Student: The target is the C-terminal cupin domain of a type II phosphomannose isomerase from a Candidatus Woesearchaeota archaeon: MKNQDFYSEKRPWGGYTLFADNEQCSVKILEVSGQLSLQSHNYREESWYVVSGKVEVLLGPVFADLDEIKKNLETVELNVGENIFIPVKHIHTMKNLGEKSALILEVSKGEYKEDDIIRYEDIYGRVK

The starting design is a 63-residue minibinder: RLIDVNTPEGFNELVQVLADVAIKYGIEVLEKFVKMVEEASDGKFPMSKEEMQEIVEEIKKEQ

A model of the two together, with the target as the first chain:
Amino acid sequence: MKNQDFYSEKRPWGGYTLFADNEQCSVKILEVSGQLSLQSHNYREESWYVVSGKVEVLLGPVFADLDEIKKNLETVELNVGENIFIPVKHIHTMKNLGEKSALILEVSKGEYKEDDIIRYEDIYGRVK
Amino acid sequence: RLIDVNTPEGFNELVQVLADVAIKYGIEVLEKFVKMVEEASDGKFPMSKEEMQEIVEEIKKEQ
């Protein structure tokens, strides 16, 4: 069997496994042990649903100024069975609140393009 | 009825079904479920809730 049946990536915050990726949507399971980069998507929207564990999500509109971004981020705590919708062009991140990694179902739709994801790690400095 | 992910209602319904499978039966079952749904739907998710539930029951029988 080839190693390309499901795509997985490791990241500083944990990792993910891609379960489906087609013209209508993608389905991933995120394993979150730390905190994701602060990011936005230009062309894709998505839903994060807590399968196990507990997370804190930051969500807000995109602004040019990092201080304005931080002022307008809303904080949402999500437990098992709860979800949040992330529209296009919205700054978002999530961090694990538990001792064990959180498992998050991510379902997204929209077009992949090379400049879809914008990461704010260098601007933000730290994702807490 | 078919789940049309191009509508907000269909997308939310798909997300809820996938989440229910993952929460109730675990990530390994979700993996098998998604593969079976894609095969049955020709790589898409336009499948009725009844058909999705039948797939879940078939996976459980493999246990």

Where does it sit?

Tutor: Its first two helices lie across the target's strands, covering Phe19, Val27, Ile29, Tyr49, Val51 and Val107, while its loops reach target Asn22, Gln24 and Lys109. Every structure and binding effect here is a computer prediction, not a measurement. Each variant is compared with the reference, the best design so far.

Student: In the binder's first helix, Leu18 rests on target Val27, and Ile23 on Val51 and Val80. Tell me whether leucine 18 to valine with isoleucine 23 to tyrosine leaves predicted binding better or worse.

Tutor: Far worse. Neither new residue keeps a lasting contact, and the binder shifts, bringing its Phe33 onto target Val27 and Val107. Valine may be too short, or tyrosine too bulky.

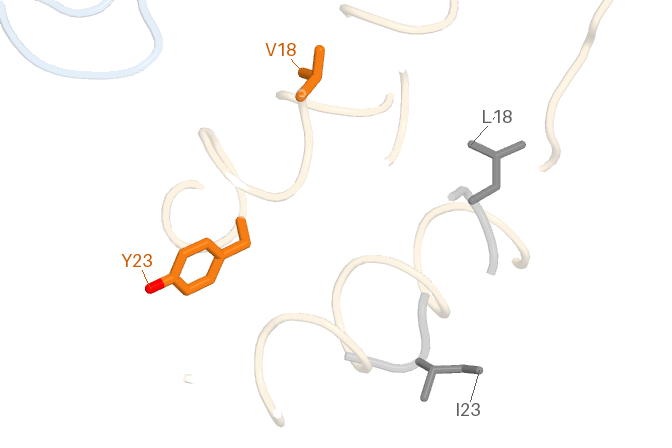
Leucine 18 to valine and isoleucine 23 to tyrosine, with the old binder overlaid on the new placement; close-ups show old side chains gray, new ones orange and target residues, when near enough, blue. Dashes in these pictures mark polar contacts in a single prediction; the text counts only contacts that most of the models share.

Student: Binder Asp20 has no regular partner, and Glu38, in the second helix, lies against target Ala20. Is the interaction likely to be reinforced by aspartate 20 to glutamate with glutamate 38 to isoleucine?

Tutor: Yes, likely reinforced, and this becomes the reference. Glu20 stays unengaged and Ile38 only grazes target Phe19. The binder moves, though: its Phe11 gains target Glu46 and Ser47, and its Phe45 backbone hydrogen-bonds to Asn22. The new seating may be what helps.

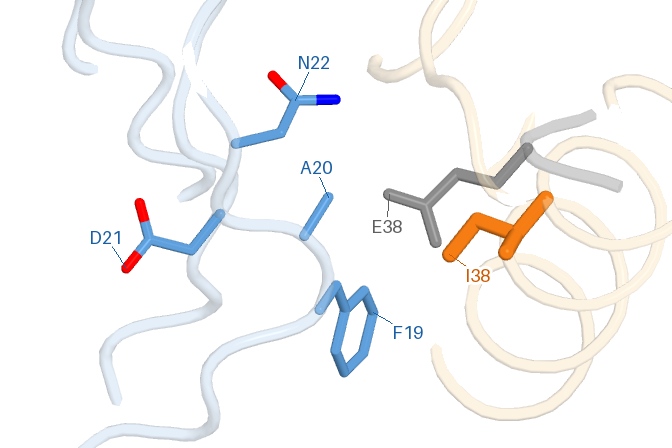
Glutamate 38 to isoleucine, beside target Phe19, Ala20, Asp21 and Asn22.

Student: Binder Phe11, in the first helix, nestles among target Ser47, Phe85, Val107 and Lys109, while Ile27, in the second, meets Ile29. Do phenylalanine 11 to valine and isoleucine 27 to glutamine weaken or strengthen predicted binding?

Tutor: They weaken it greatly, leaving no reliable placement for the binder. Valine probably underfills the ring's pocket, and glutamine brings a polar group to a greasy surface.

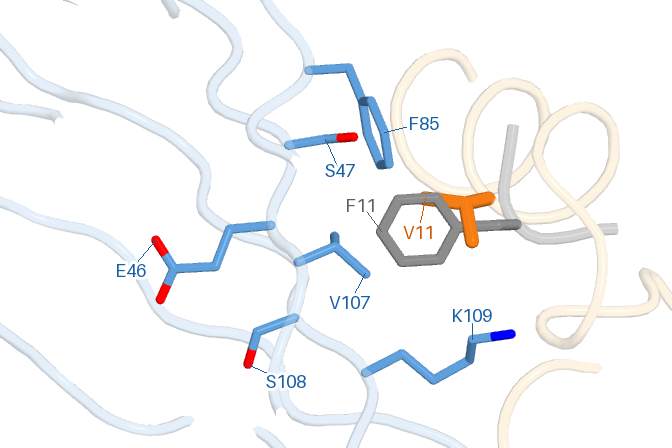
Phenylalanine 11 to valine, with target Ser47, Phe85, Val107 and Lys109.

Student: Binder Leu18 covers target Val27 and Leu105, and Leu30 covers Phe19 and Ile29. Could you help me understand how leucine 18 to tyrosine with leucine 30 to valine affects recognition?

Tutor: Predicted recognition suffers badly, and the binding arrangement becomes uncertain. Tyrosine could crowd the hydrophobic center, while the shorter valine could leave a gap.

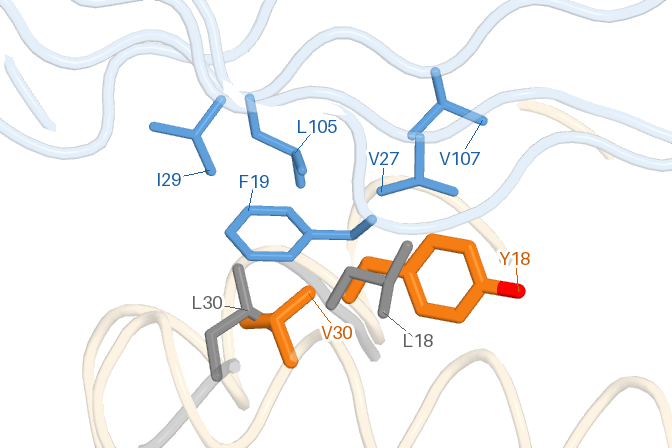
Leucine 18 to tyrosine and leucine 30 to valine, near target Phe19, Val27, Ile29 and Leu105.

Student: Binder Phe11 fills its pocket, and Leu14 just brushes target Cys25 and Val107. Gain, loss or no change from phenylalanine 11 to leucine with leucine 14 to phenylalanine?

Tutor: A large predicted loss, with no trustworthy complex. Apparently a ring one helical turn away cannot replace the one in the pocket, though it may also cause crowding of its own.

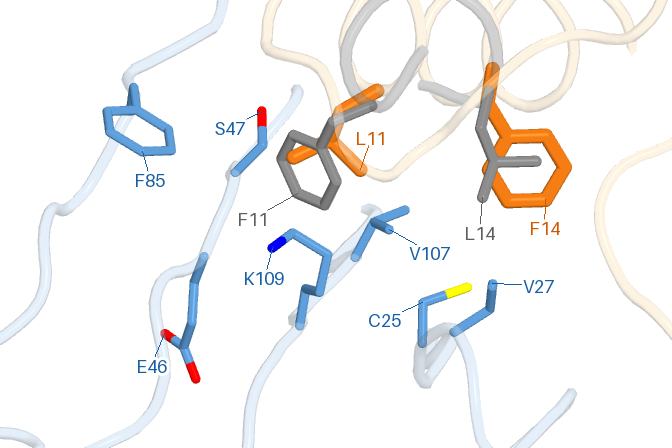
Phenylalanine 11 to leucine and leucine 14 to phenylalanine, near target Cys25, Phe85 and Val107.

Student: Take Phe11 again, in the same pocket, and binder loop residue Lys44, which skims target Asn22. Is predicted binding better or worse with phenylalanine 11 to glutamine and lysine 44 to arginine?

Tutor: Much worse. Gln11 hydrogen-bonds to target Glu45 and Ser47 but gives up the ring's packing, while Arg44 behaves like the lysine. Hydrogen bonds alone seem a poor exchange for filling this pocket.

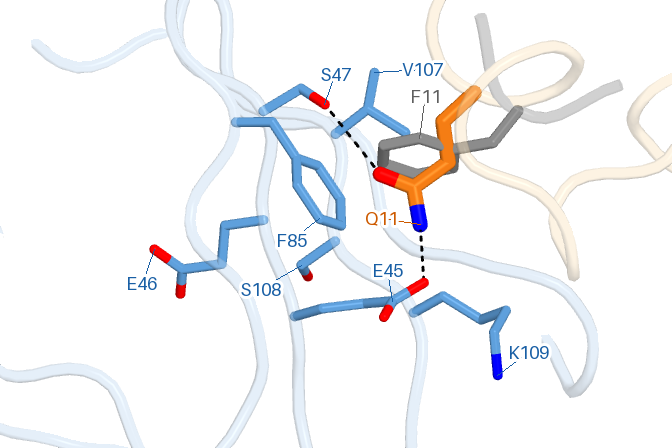
Phenylalanine 11 to glutamine, with target Glu45, Ser47, Phe85 and Val107.

Student: Along the binder's first helix, Val15 touches target Tyr49 and Val107, Leu18 touches Val27 and Leu105, and Ala22 touches Val51. Are valine 15 to isoleucine, leucine 18 to phenylalanine and alanine 22 to proline likely to reinforce the interaction?

Tutor: No, they likely undermine it severely, and no dependable arrangement emerges. Proline lacks the backbone NH that a helix needs, and the larger side chains may overfill this face.

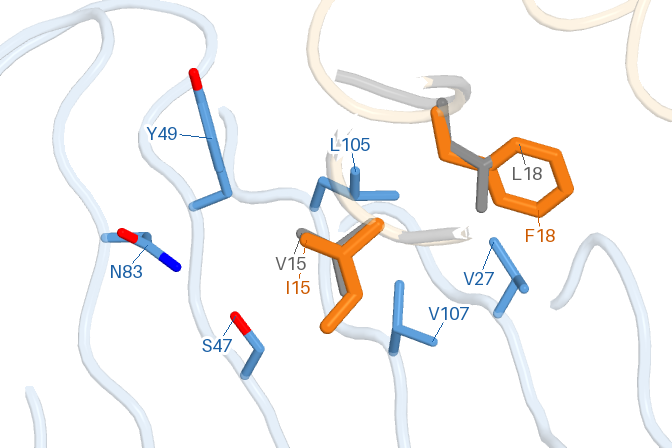
Valine 15 to isoleucine and leucine 18 to phenylalanine, overlaid on the earlier design's placement near target Val27, Tyr49 and Val107.

Student: Binder Ala19 sits against target Tyr49, while Leu14 lightly touches Cys25 and Val107, and Ile38 grazes Phe19. Do leucine 14 to tyrosine, alanine 19 to asparagine and isoleucine 38 to tyrosine weaken or strengthen binding?

Tutor: They weaken it sharply in the prediction, which cannot place the binder with confidence. Each adds bulk, so crowding is plausible, but no single culprit can be named.

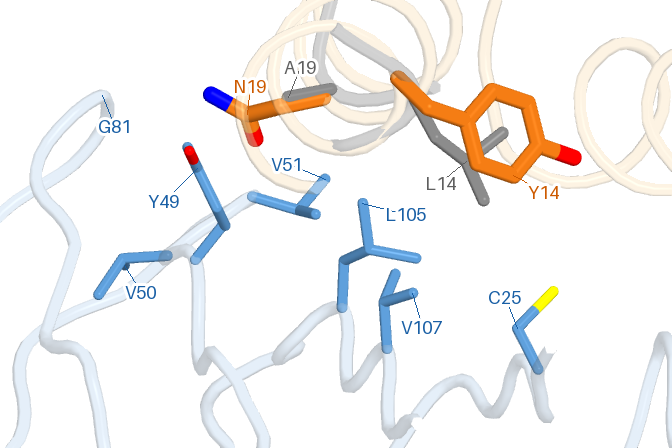
Alanine 19 to asparagine and leucine 14 to tyrosine, near target Cys25, Tyr49 and Val107.

Student: Besides binder Ala19 on target Tyr49, Glu31 lies on Phe6 and Phe19, and Pro46, in a strand, skims Gln24 and Cys25. I wonder how alanine 19 to glycine, glutamate 31 to arginine and proline 46 to valine affect recognition.

Tutor: Predicted recognition improves, so all three enter the reference. Gly19 only brushes target Tyr49 and Leu105, Arg31 keeps both phenylalanines, and Val46 disengages. Binder Gln16 gains a hydrogen bond to target Asn83, though Leu18 leaves Leu105. Glycine may ease the helix's fit, and arginine suits aromatic faces, but their contributions cannot be separated.

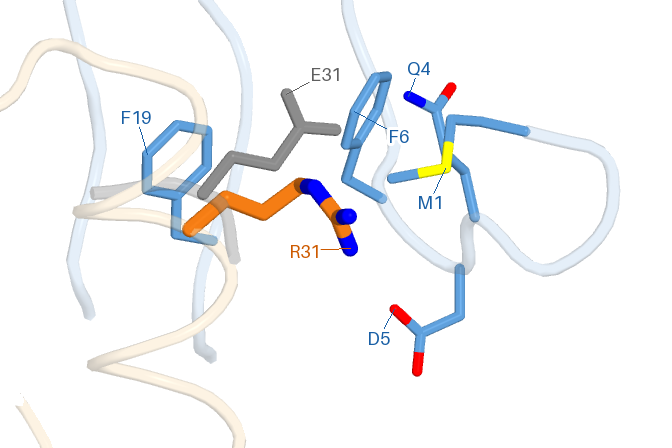
Glutamate 31 to arginine, beside target Asp5, Phe6 and Phe19.

Student: Binder Glu28 grazes target Met1 and Gln4, and Phe45, in a loop, leans on Cys25. Gain, loss or no change from glutamate 28 to isoleucine with phenylalanine 45 to histidine?

Tutor: A predicted loss. Neither replacement holds a contact, and the hydrogen bond from the binder's Gly43 backbone to target Asn22 disappears. The more polar histidine may anchor that loop less well.

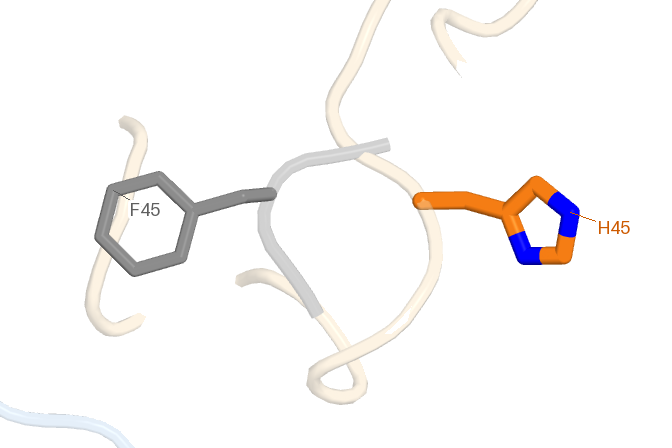
Phenylalanine 45 to histidine, with the old binder overlaid on the new placement.

Student: Binder Ile27 touches target Phe19 and Ile29, Gly43 makes that bond to Asn22, and Lys44 skims Gln24. Tell me whether isoleucine 27 to methionine, glycine 43 to histidine and lysine 44 to leucine leave predicted binding better or worse.

Tutor: Far worse. Met27 trades target Phe19 for Val51 and Leu103. Leu44 hydrogen-bonds to Gln24 through its backbone, but His43 loses Asn22, and binder Val5 and Phe45 both leave Cys25. The loop may depend on backbone angles that glycine adopts most easily.

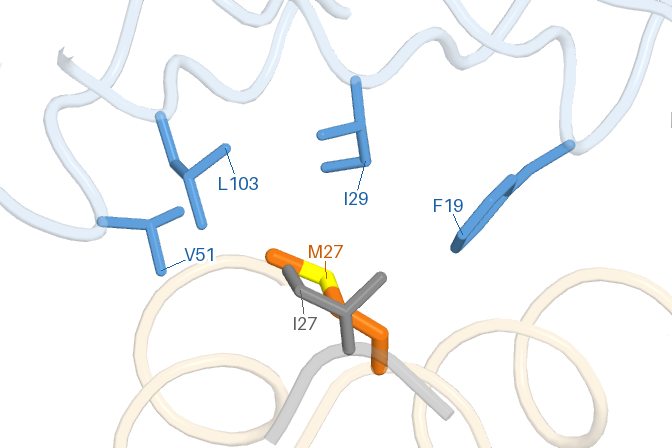
Isoleucine 27 to methionine, with target Phe19, Ile29, Val51 and Leu103.

Student: Binder Phe11 still occupies the pocket by target Ser47 and Val107, and Ile38 now brushes Ala20. Is the interaction likely to be reinforced by phenylalanine 11 to tyrosine with isoleucine 38 to glutamate?

Tutor: Yes, likely reinforced, giving a new reference. Tyr11 keeps most of the packing and hydrogen-bonds to target Ser47 and the backbones of Ser47 and Val107. The restored Glu38 bonds to target Asn22, and binder Asn6 to Gln24, although Gln16 loses Asn83. Tyrosine seems to offer both shape and polarity, but glutamate may share the credit.

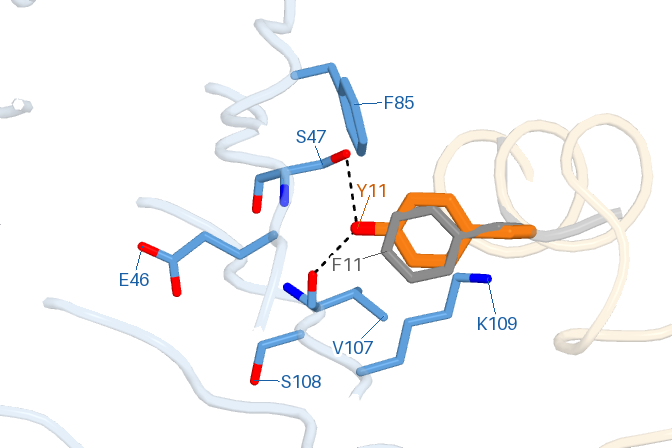
Phenylalanine 11 to tyrosine, with target Ser47, Phe85, Val107 and Lys109.

Student: Binder Leu18 again spans target Val27 and Leu105, and Ala22 faces Val51. Do leucine 18 to tryptophan and alanine 22 to leucine weaken or strengthen predicted binding?

Tutor: They weaken it greatly. Trp18 swaps target Leu105 for Val107 and Leu22 adds Ile29, but binder Tyr11 loses its side-chain bond and packing with Ser47. The extra bulk probably unsettles the helix's seating.

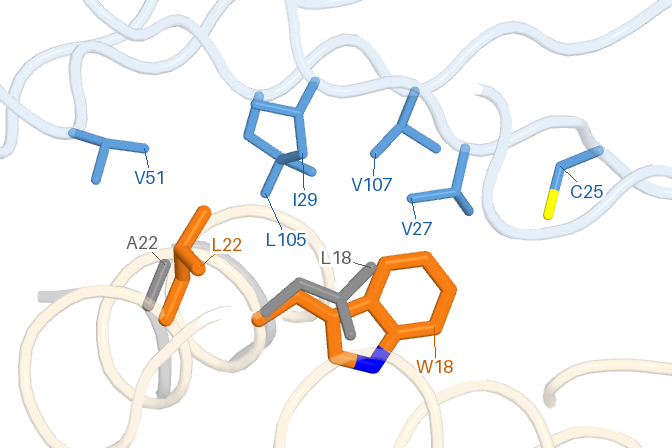
Leucine 18 to tryptophan and alanine 22 to leucine, near target Val27, Ile29, Val51 and Val107.

Student: Binder Leu18 has those same partners, and Gly19 skims target Tyr49 and Leu105. What do leucine 18 to threonine and glycine 19 to isoleucine do for recognition?

Tutor: It is predicted to suffer heavily, with no convincing placement. Threonine gives up hydrophobic surface, and isoleucine may not fit where only alanine and glycine have fared well.

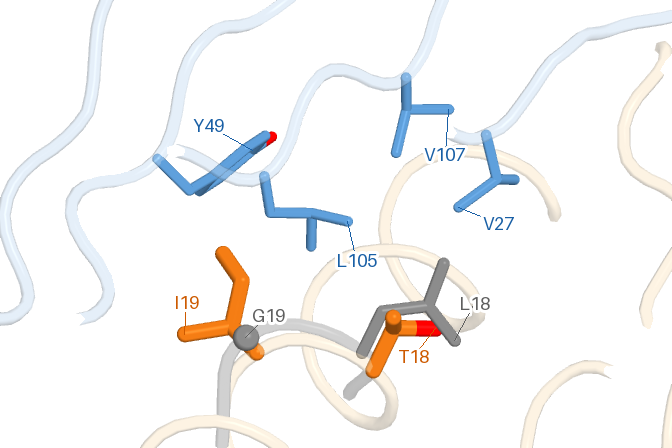
Leucine 18 to threonine and glycine 19 to isoleucine, near target Val27, Tyr49 and Leu105.

Student: Binder Ala22 meets target Val51, Ile27 and Leu30 share Phe19 and Ile29, and Ile27 also reaches Leu103. Gain, loss or no change from alanine 22 to leucine, isoleucine 27 to glutamine and leucine 30 to isoleucine?

Tutor: A large predicted loss. Leu22 adds target Ile29, but Gln27 keeps only Ile29, and Ile30 only Phe19. The second helix probably covers this hydrophobic patch less completely.

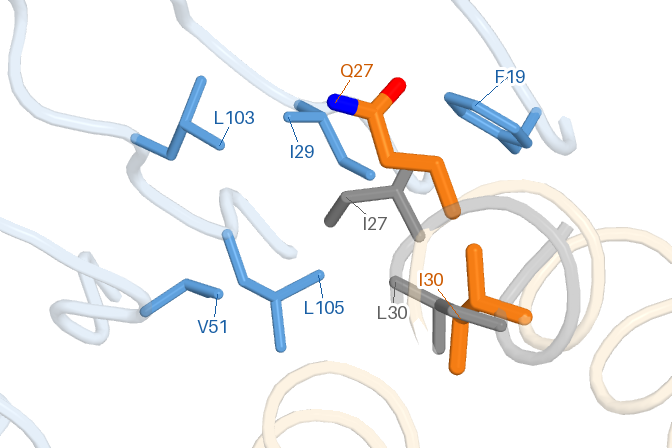
Isoleucine 27 to glutamine and leucine 30 to isoleucine, near target Phe19, Ile29 and Leu103.

Student: Neither Ile3, in the binder's first strand, nor Lys60, in its third helix, has a steady target partner. Is predicted binding better or worse with isoleucine 3 to valine and lysine 60 to leucine?

Tutor: Neither; it looks about equal, and the reference stays. Both positions remain off the interface, which probably explains it.

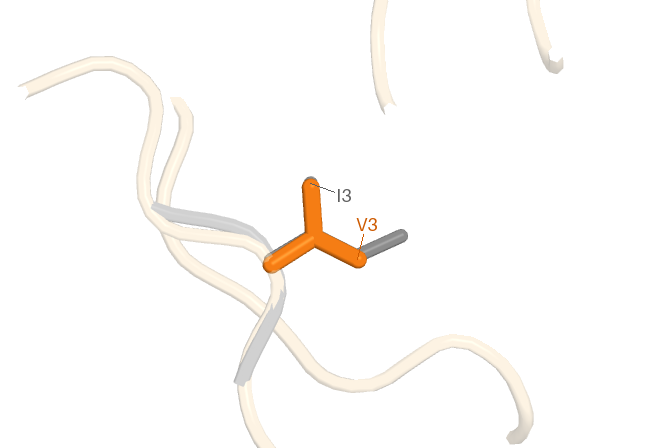
Isoleucine 3 to valine, with no target residue near enough to draw.

Student: Which design is best overall?

Tutor: The one carrying Tyr11, Gly19, Glu20, Arg31 and Val46, with Glu38 restored. It has a confidently modelled interface and is predicted to bind far better than the start: RLIDVNTPEGYNELVQVLGEVAIKYGIEVLRKFVKMVEEASDGKFVMSKEEMQEIVEEIKKEQ

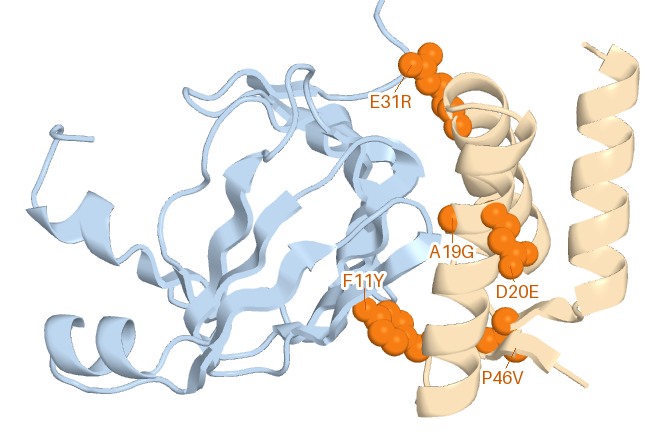
The final complex, target pale blue and binder pale orange, with side chains that differ from the start as orange spheres.

Student: So what does this target want from a binder?

Tutor: The predictions favor an aromatic ring at binder position 11, with hydrogen-bonding tyrosine in the best design, against target Ser47, Phe85 and Val107. They favor medium aliphatic side chains over the strands: binder Val15, Leu18 and Ile23 in the first helix, and Ile27, Leu30 and Val34 around target Phe19. Binder positions 19 and 22 seem best kept small. At the edges, binder Arg31 and Phe45 supply packing, while Asn6, Glu38 and the backbones of Val5 and Gly43 supply hydrogen bonds.

Since mutations always come in groups, single-position lessons are inferences. Still, the predictions argue against removing the ring at 11, resizing Leu18 in either direction, making 27 polar, adding bulk or proline to the first helix's contact face, and disturbing the loop at Gly43 and Phe45.